# Antibody replacements at the surface of ArsD

The target is ArsD, the arsenical resistance operon trans-acting repressor of Escherichia coli.

Target sequence: MKMLTVFDPAMCCSTGVCGSDVDQVLVNFSADVQWLKGRGVQIERYNLAHEPMSFVENEKAKAFLEASGAEGLPLLLLDGETVMAGRYPKRAELARWFGIPLEKVGLASTSCCGGKTSCC

Starting antibody Fv, numbered sequentially along each chain: VH: EVQLVQSGAEVKKPGASVKVSCKASGYTFTSYAMHWVRQAPGQGLEWIGYINPGNGETTYRRKFQGRVTMTADTSTSTVYMELSSLRSEDTAVYYCARDRSSRYYYNGFAYWGQGTLVTVSS VL: DVQVTQSPSSLSASVGDRVTITCRSSQSDKFLRRLLKISWYLHKPGKAPQLLIYETSKRASGVPDRFSGSGSGTDFTLTISSLQPEDFATYYCQQTKIIPFTFGQGTKVEIK

Predicted structure:
């Protein structure tokens, strides 16, 4: 059983609906996180602005920020080992990490902002 | 051009509530958090918290937790801040403010409303 | 809550003077201190604050190059290289990146 830990940059919302030039990437990743959680995958996300102590208390995150600065975020750990930094994974990459077949679910969500509900 | 236009001055009695509005234009409303900042007479600036209009998430400074409520109406691009159980110490000019960049959410407030004077007196 | 303290609380200066204002964070964690950034604002009575500097050293759009910011860790500085008549105002620093986004108490710059 693998656990994904995500260290997010300081941002105004956990779902990525702030910031027009990165909204779709964050929206897609948030949808993929929900997809994985629906399959029983353990995922934790920490926002630097809201949860700075989680970065301090994780040796990998602390060392990463000392070396790369906050500009190098996000940082993703799979079972405590670095698997990605500086970008968010696509659904296909997540599926490979967790051994999930890619048949019908190779696509990220198409749109979640319809004006009636909050985007992811 | 980014504009933030606030509701007019209010006079309230202690124990009452006040609801200040901030109407945004000139940008994609749901892509930026809206912050609230106040200044009491003779005092400095004080950050209250923010709302993310895209999903309604709020963060309040601990001092205001339990007395402040922020809401957003995406159909009118308007944010509201309600402060309850008013005291004389809540007399201040209240500003809405938007950060300069959504990607760097906490860089600096480049856009400000004109301010709303709230006076709490018996 | 992390506090930011400005120094001095007020100063008197003449047009053309070089003015330096400092801002100090009370953040005690050595790791978190390196992540903090400071914004600087100019504020005149009856007007909204005006952003001067963001991310410690970057000038906001339209801000004259006589304004500069520097610093790191717990100690930050705003410098006005040659004070102009329109620069007589109260200046605020603000700690950013980590909530709460507290302001300093302000520095009033008055004409001598």
């Amino acid at each position: 059983m693998k656990m994904l830990t995500v260290f997010d940059p300081a941002m105004c919302c956990s779902t990525g609906v702030c910031g027009s030039d990165v909204d779709q990437v964050l929206v897609n990743f948030s949808a993929d996180v929900q997809w994985l959680k629906g399959r029983g995958v353990q995922i934790e996300r920490y926002n630097l602005a809201h949860e700075p102590m989680s970065f301090v208390e994780n040796e990998k995150a602390k060392a990463f920020l000392e070396a790369s600065g906050a500009e190098g975020l996000p940082l993703l750990l799979l079972d405590g080992e670095t698997v990605m930094a500086g970008r968010y994974p696509k659904r296909a990459e997540l599926a490979r990490w967790f051994g999930i077949p890619l048949e019908k679910v190779g696509l990220a969500s198409t749109s979640c902002c319809g004006g009636k509900t909050s985007c992811c | 051009e980014v504009q933030l236009v606030q509701s007019g001055a209010e006079v309230k009695k202690p124990g009452a509530s006040v609801k200040v509005s901030c109407k945004a234009s000139g940008y994609t409303f749901t892509s930026y958090a809206m912050h609230w900042v106040r200044q009491a007479p003779g005092q400095g600036l004080e950050w209250i918290g923010y709302i993310n209009p895209g999903n309604g998430e709020t963060t309040y400074r601990r001092k205001f937790q339990g007395r402040v409520t922020m809401t957003a109406d995406t159909s009118t691009s308007t944010v509201y801040m309600e402060l309850s159980s008013l005291r004389s110490e809540d007399t201040a000019v209240y500003y809405c403010a938007r950060d300069r960049s959504s990607r760097y959410y906490y860089n600096g407030f480049a856009y400000w409303g004109q301010g709303t004077l709230v006076t709490v007196s018996s | 809550d992390v506090q930011v303290t400005q120094s001095p609380s007020s100063l008197s200066a003449s047009v053309g003077d070089r003015v330096t204002i400092t801002c100090r964070s009370s953040q005690s964690d050595k790791f978190l201190r390196r992540l903090l950034k400071i914004s600087w604002y100019l504020h005149k009575p009856g007007k909204a604050p005006q952003l001067l500097i963001y991310e410690t050293s970057k000038r906001a759009s339209g801000v004259p190059d006589r304004f500069s910011g520097s610093g790191s860790g717990t100690d930050f500085t705003l410098t006005i290289s040659s004070l102009q008549p329109e620069d007589f105002a109260t200046y605020y620093c603000q700690q950013t990146k980590i909530i709460p986004f507290t302001f300093g108490q302000g520095t009033k710059v008055e004409i001598k």

Every structure and binding effect described here is predicted by computation, and none has been measured.

## Round 1

What happens when VH G54Y adds an aromatic ring to CDR-H2 while VL I99A trims CDR-L3? The pair is disfavored by the calculation, so the start remains the working design. Neither antibody can be placed reliably on ArsD, which leaves no contacts to explain the result.

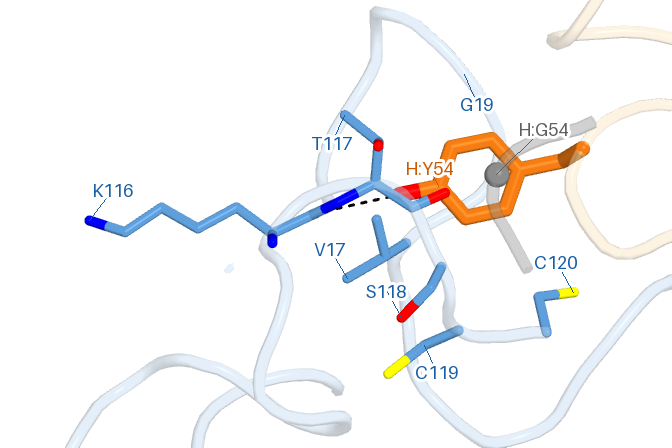
VH G54Y near target V17 and G19, with the old side chain gray, the new one orange and target residues blue. Each close-up shows one of several predicted models, with close polar atoms joined by dashes; the discussion ignores those that don't recur across predictions.

## Round 2

How about VH Y105I in CDR-H3 with VL I98F in CDR-L3? This variant is superior by the score and becomes the working design. A credible pose emerges, with VH I105 against target M11 and C12, and VL F98 against target L48 and P52. Both plausibly bury nonpolar surface, though this round cannot divide the credit.

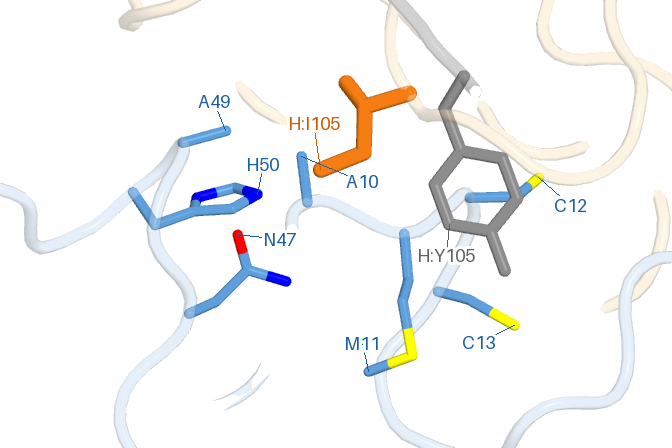
VH Y105I beside target M11 and C12.

## Round 3

Does exchanging a ring for a branched chain matter at VL F31L, in CDR-L1? The replacement is predicted to stabilize the complex greatly, and it is kept. Phenylalanine rests only on target E66, whereas leucine lies along K62, L65 and E66, probably fitting this helical surface more closely. VH Y106 also gains contact with target A10.

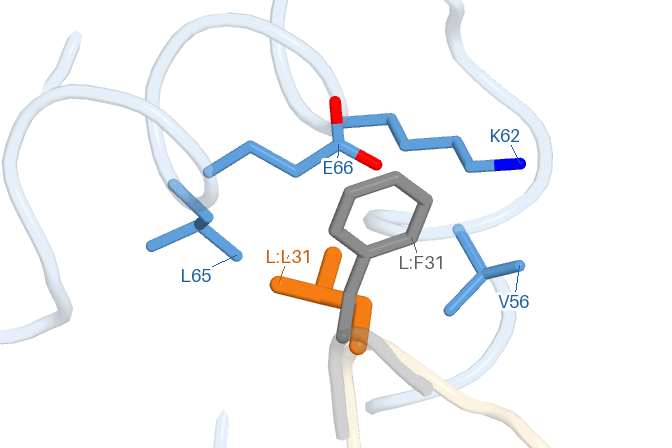
VL F31L beside target K62, L65 and E66.

## Round 4

What follows from changing all the VH CDRs at once, with S31Y, Y50M and R103N? The combination is inferior by the score and is dropped. VH Y31 extends its packing from target G19 to S20, but methionine at VH 50 loses tyrosine's hydrogen bonds to target H50 and the C12 backbone. That loss may outweigh the gains, although no replacement is tested alone.

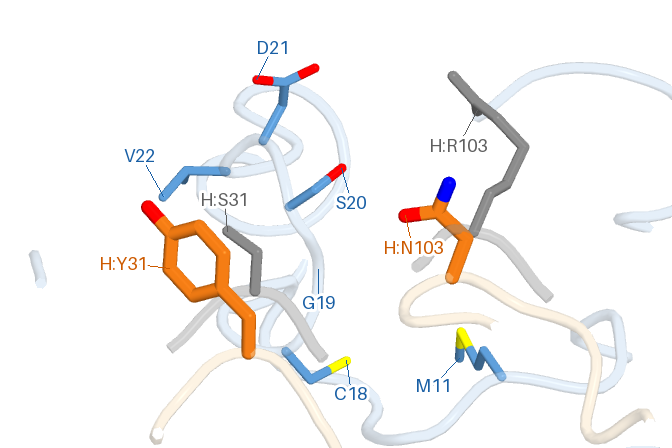
VH S31Y and R103N near target M11, G19 and S20.

## Round 5

Suppose two side chains grow, through VH N55Q and VL L35W? The calculation disfavors the pair, and it is set aside. Glutamine turns glancing contacts into a hydrogen bond to target T15 and packing against T15 and V17. Tryptophan keeps target L48 and adds A70. However, VL F98 leaves target L48 and VL D29 leaves target V56, suggesting that added bulk displaces neighbors.

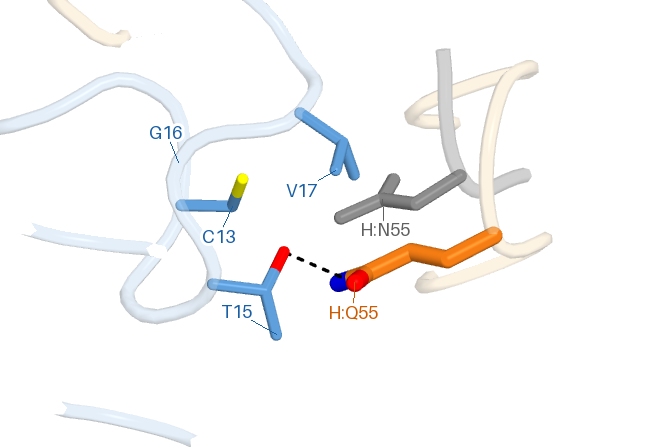
VH N55Q near target T15 and V17.

## Round 6

How do two histidines fare, VH S31H and VL L31H? Together they are predicted to destabilize the complex, so neither is kept. VH H31 adds hydrogen bonds to the target G19 backbone. VL H31 bonds to target E66 and reaches V56, but gives up L65. The new polar bonds may not repay the lost hydrophobic packing.

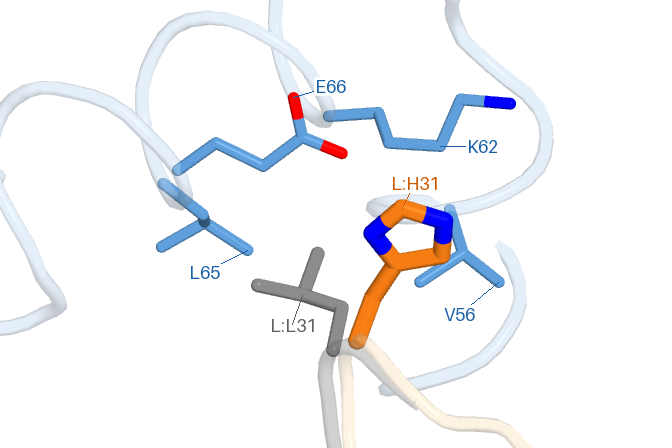
VL L31H among target V56, K62, L65 and E66.

## Round 7

What do prolines do to CDR-H3, as VH S101P and Y106P? The calculation sees little difference, and the working design stands. VH 101 makes no lasting target contact either way, while VH 106 loses target A10 and A49. The antibody shifts, bringing VH Y32 onto target G19 and VH A33 and Y50 onto target C12, perhaps in compensation.

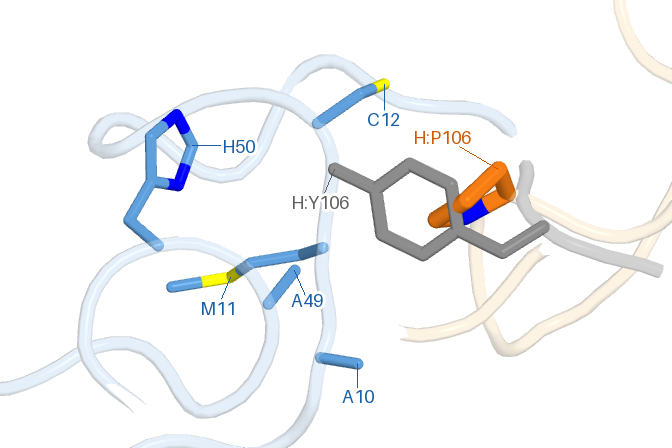
VH Y106P near target A10 and A49.

## Round 8

What if tyrosine returns alone, as VH I105Y? The result is about level by the score, so isoleucine stays. Both side chains cover target M11 and C12, and tyrosine's added hydrogen bond to the C12 backbone brings no evident benefit. This points to VL I98F as the likelier source of the gain in round 2.

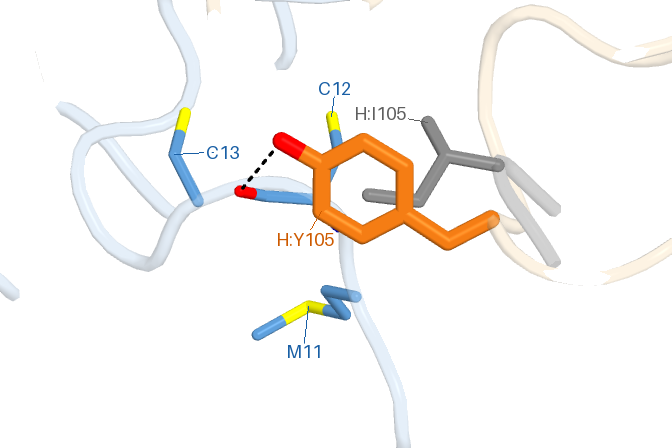
VH I105Y beside target M11, C12 and C13.

## Round 9

Where do VH S101P, VH S102G and VL K97T lead? They are slightly favored by the calculation and enter the working design. Their own contacts hardly change: VH 101 has no stable partner, VH 102 grazes target G19 and S20, and VL 97 grazes target A49. VH I105 gains a backbone-to-backbone hydrogen bond with target A10, so the benefit may come through loop shape.

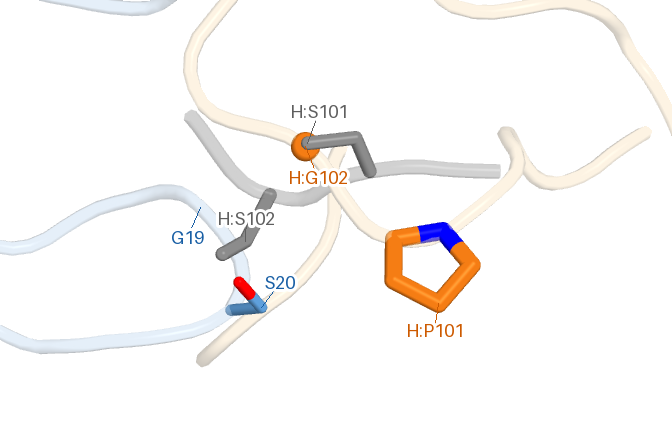
VH S101P and S102G near target G19 and S20.

## Round 10

Does VH I105Y behave differently in this altered loop? Predicted stability is essentially unchanged, and the replacement is not adopted. Tyrosine keeps target M11 and C12, reaches C18 and G19, and bonds to the C18 backbone. The backbone bond with target A10 disappears, apparently an even trade.

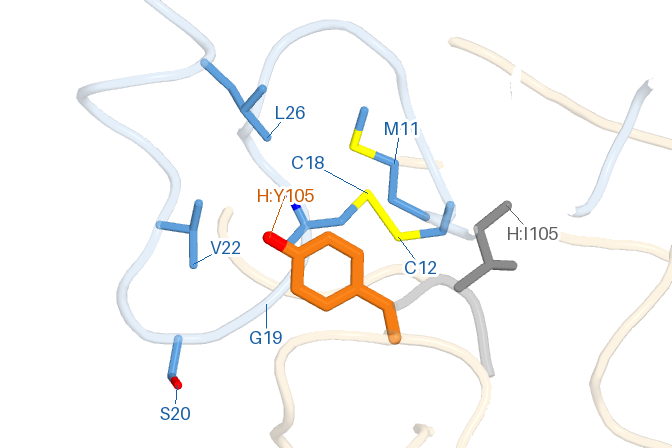
VH I105Y near target M11, C12 and C18, with the old binder laid onto the new pose.

## Round 11

What comes of pairing VH Y104I with VL L31F? The variant is far inferior by the score and is discarded. VH 104 moves from target A10 to M11 and L26, with a backbone bond to C12. VL F31 retains target L65 but loses K62 and E66, and VL R34 loses its bond to the target E66 backbone. Given round 3, phenylalanine is the main suspect.

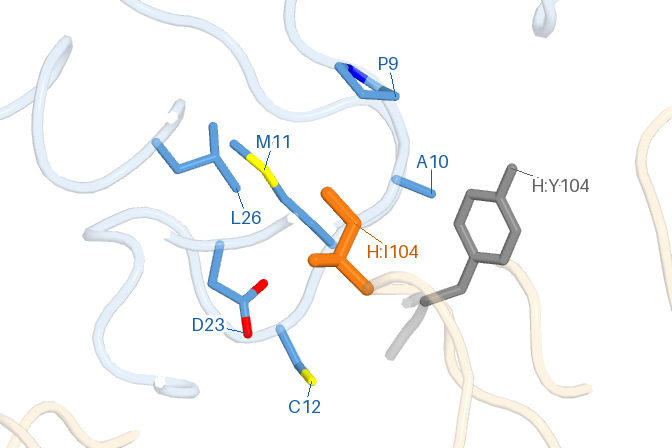
VH Y104I near target A10, M11, C12 and L26.

## Round 12

And if VH Y104I accompanies VH I105Y instead? The calculation has no real preference, so the working design holds. VH I104 exchanges target A10 for P9 and a backbone bond with M11. VH Y105 leaves target M11 and C12 for P9, A10, A70 and E71, bonding to the last two through their backbones. This loop seems to have several comparable arrangements.

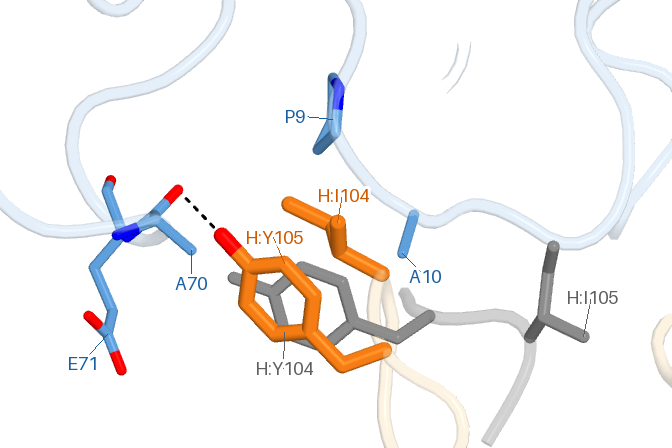
VH Y104I and I105Y near target P9, A70 and E71, with the old binder superimposed on the new pose.

## Round 13

How does VH I105Y combine with VL L31F? The pair is predicted to destabilize the complex and is left behind. Tyrosine adds hydrogen bonds to target H50 and the M11 and C12 backbones, but VH Y50 and T59 lose target H50. VL F31 trades target K62 for V56. Because the tyrosine alone is neutral in round 10, losing leucine is the likelier cause.

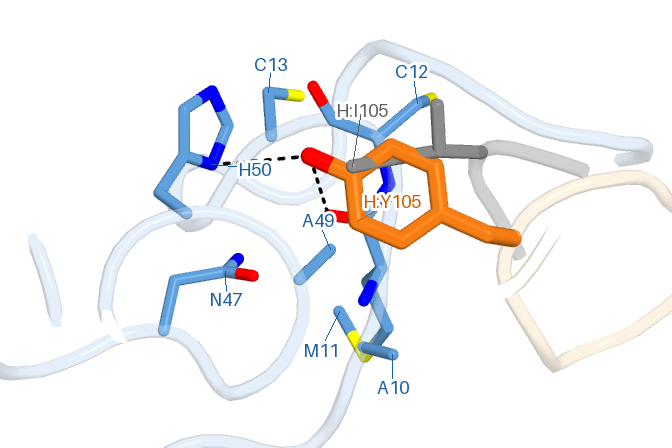
VH I105Y among target A10, M11, C12 and H50.

## Round 14

What about a less polar surface, from VH T59L, R103Y and Y106F? The variant roughly ties by the score and is not carried forward. Leucine meets target H50 as threonine does, VH Y103 settles on target S20, and VH F106 has no persistent contact. As the pose shifts, new bonds to the target T15 and C18 backbones may offset the departure of VH Y50 and VL I99 from target H50.

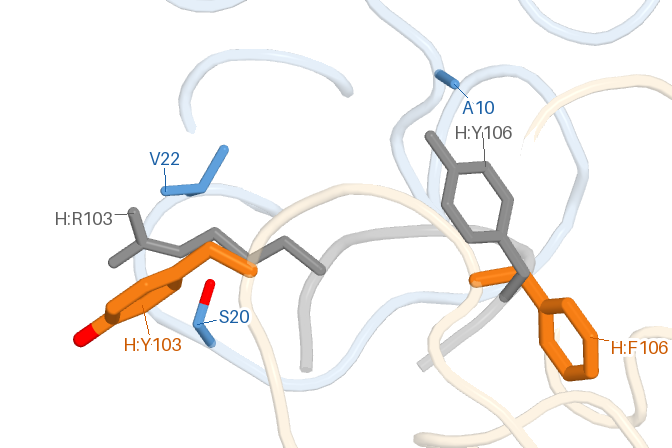
VH R103Y and Y106F near target A10 and S20.

## Round 15

What happens when VH N52V, in CDR-H2, joins VH I105Y? The pair is predicted to stabilize the complex slightly, and both are kept. Valine sits against target C13, which asparagine only brushes. VH Y105 merely skims target A10, A70 and E71, giving up isoleucine's closer contacts, while VH R103 gains a salt bridge to target D23. Round 10 suggests that valine's nonpolar contact supplies the gain, though the replacements may act together.

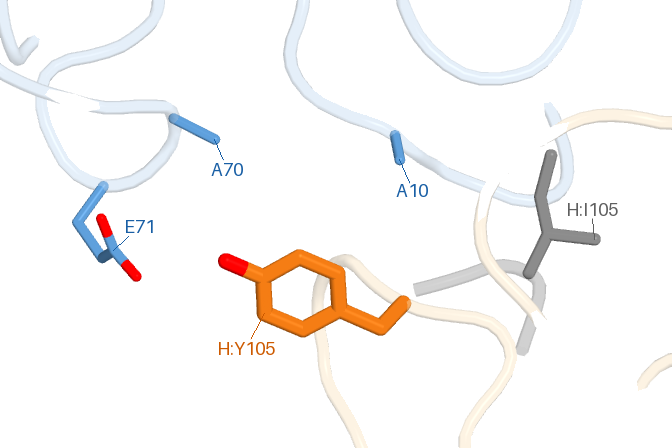
VH I105Y near target A10, A70 and E71, with the old binder overlaid on the new pose.

## Round 16

Does removing hydroxyl groups matter, through VH S31I and Y104F? The calculation rates the variant about the same, and the working design is unchanged. VH I31 keeps the backbone bond with target G19 and adds V22. VH F104 keeps target P9 and swaps a backbone bond with M11 for packing against M11 and L26. Loss of the salt bridge to target D23 may cancel the added packing.

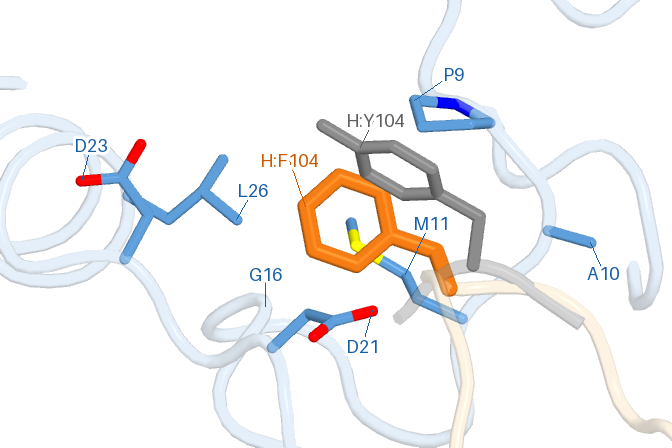
VH Y104F near target P9, M11 and L26.

## What ArsD wants from a binder

The best design overall comes from round 15 and is far superior to the start by the score. It carries VH N52V, S101P and S102G with VL F31L, K97T and I98F, while VH 105 is tyrosine again. Its modelled interface is moderately confident.

Final sequences: VH: EVQLVQSGAEVKKPGASVKVSCKASGYTFTSYAMHWVRQAPGQGLEWIGYIVPGNGETTYRRKFQGRVTMTADTSTSTVYMELSSLRSEDTAVYYCARDRPGRYYYNGFAYWGQGTLVTVSS VL: DVQVTQSPSSLSASVGDRVTITCRSSQSDKLLRRLLKISWYLHKPGKAPQLLIYETSKRASGVPDRFSGSGSGTDFTLTISSLQPEDFATYYCQQTTFIPFTFGQGTKVEIK

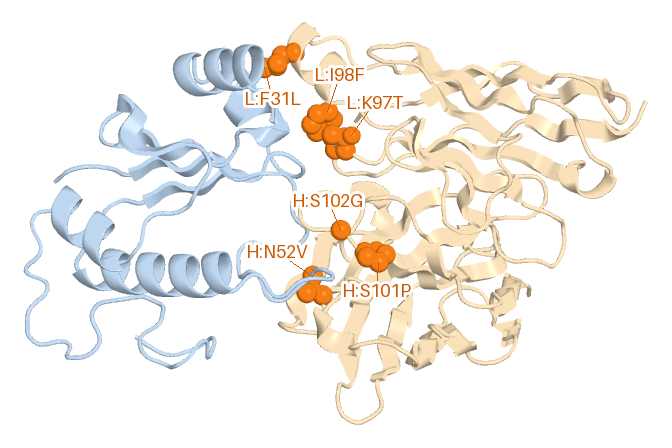
The final complex, with ArsD pale blue, the antibody pale orange and side chains that differ from the start as orange spheres.

The predictions most clearly favor leucine at VL 31, against the target helix bearing K62, L65 and E66. They also appear to favor phenylalanine at VL 98, on target L48 and P52, with VL L32 and L35 sharing that nonpolar patch.

Along the target's cysteine-rich loop, the favored model combines packing with hydrogen bonds to exposed backbone. VH Y50 links target C12 and H50, VH Y104 and Y106 engage target M11, and VH S31 and G102 meet target G19 and S20. Valine at VH 52 and the proline-glycine pair at VH 101 and 102 accompany only slight gains, while VH 105 accepts isoleucine or tyrosine.

The predictions argue against rings at VL 31 and, less certainly, against methionine at VH 50 or extra bulk at VL 35 and VH 55. Added hydrogen bonds are a poor guide alone, since several disfavored variants gain them while losing packing elsewhere.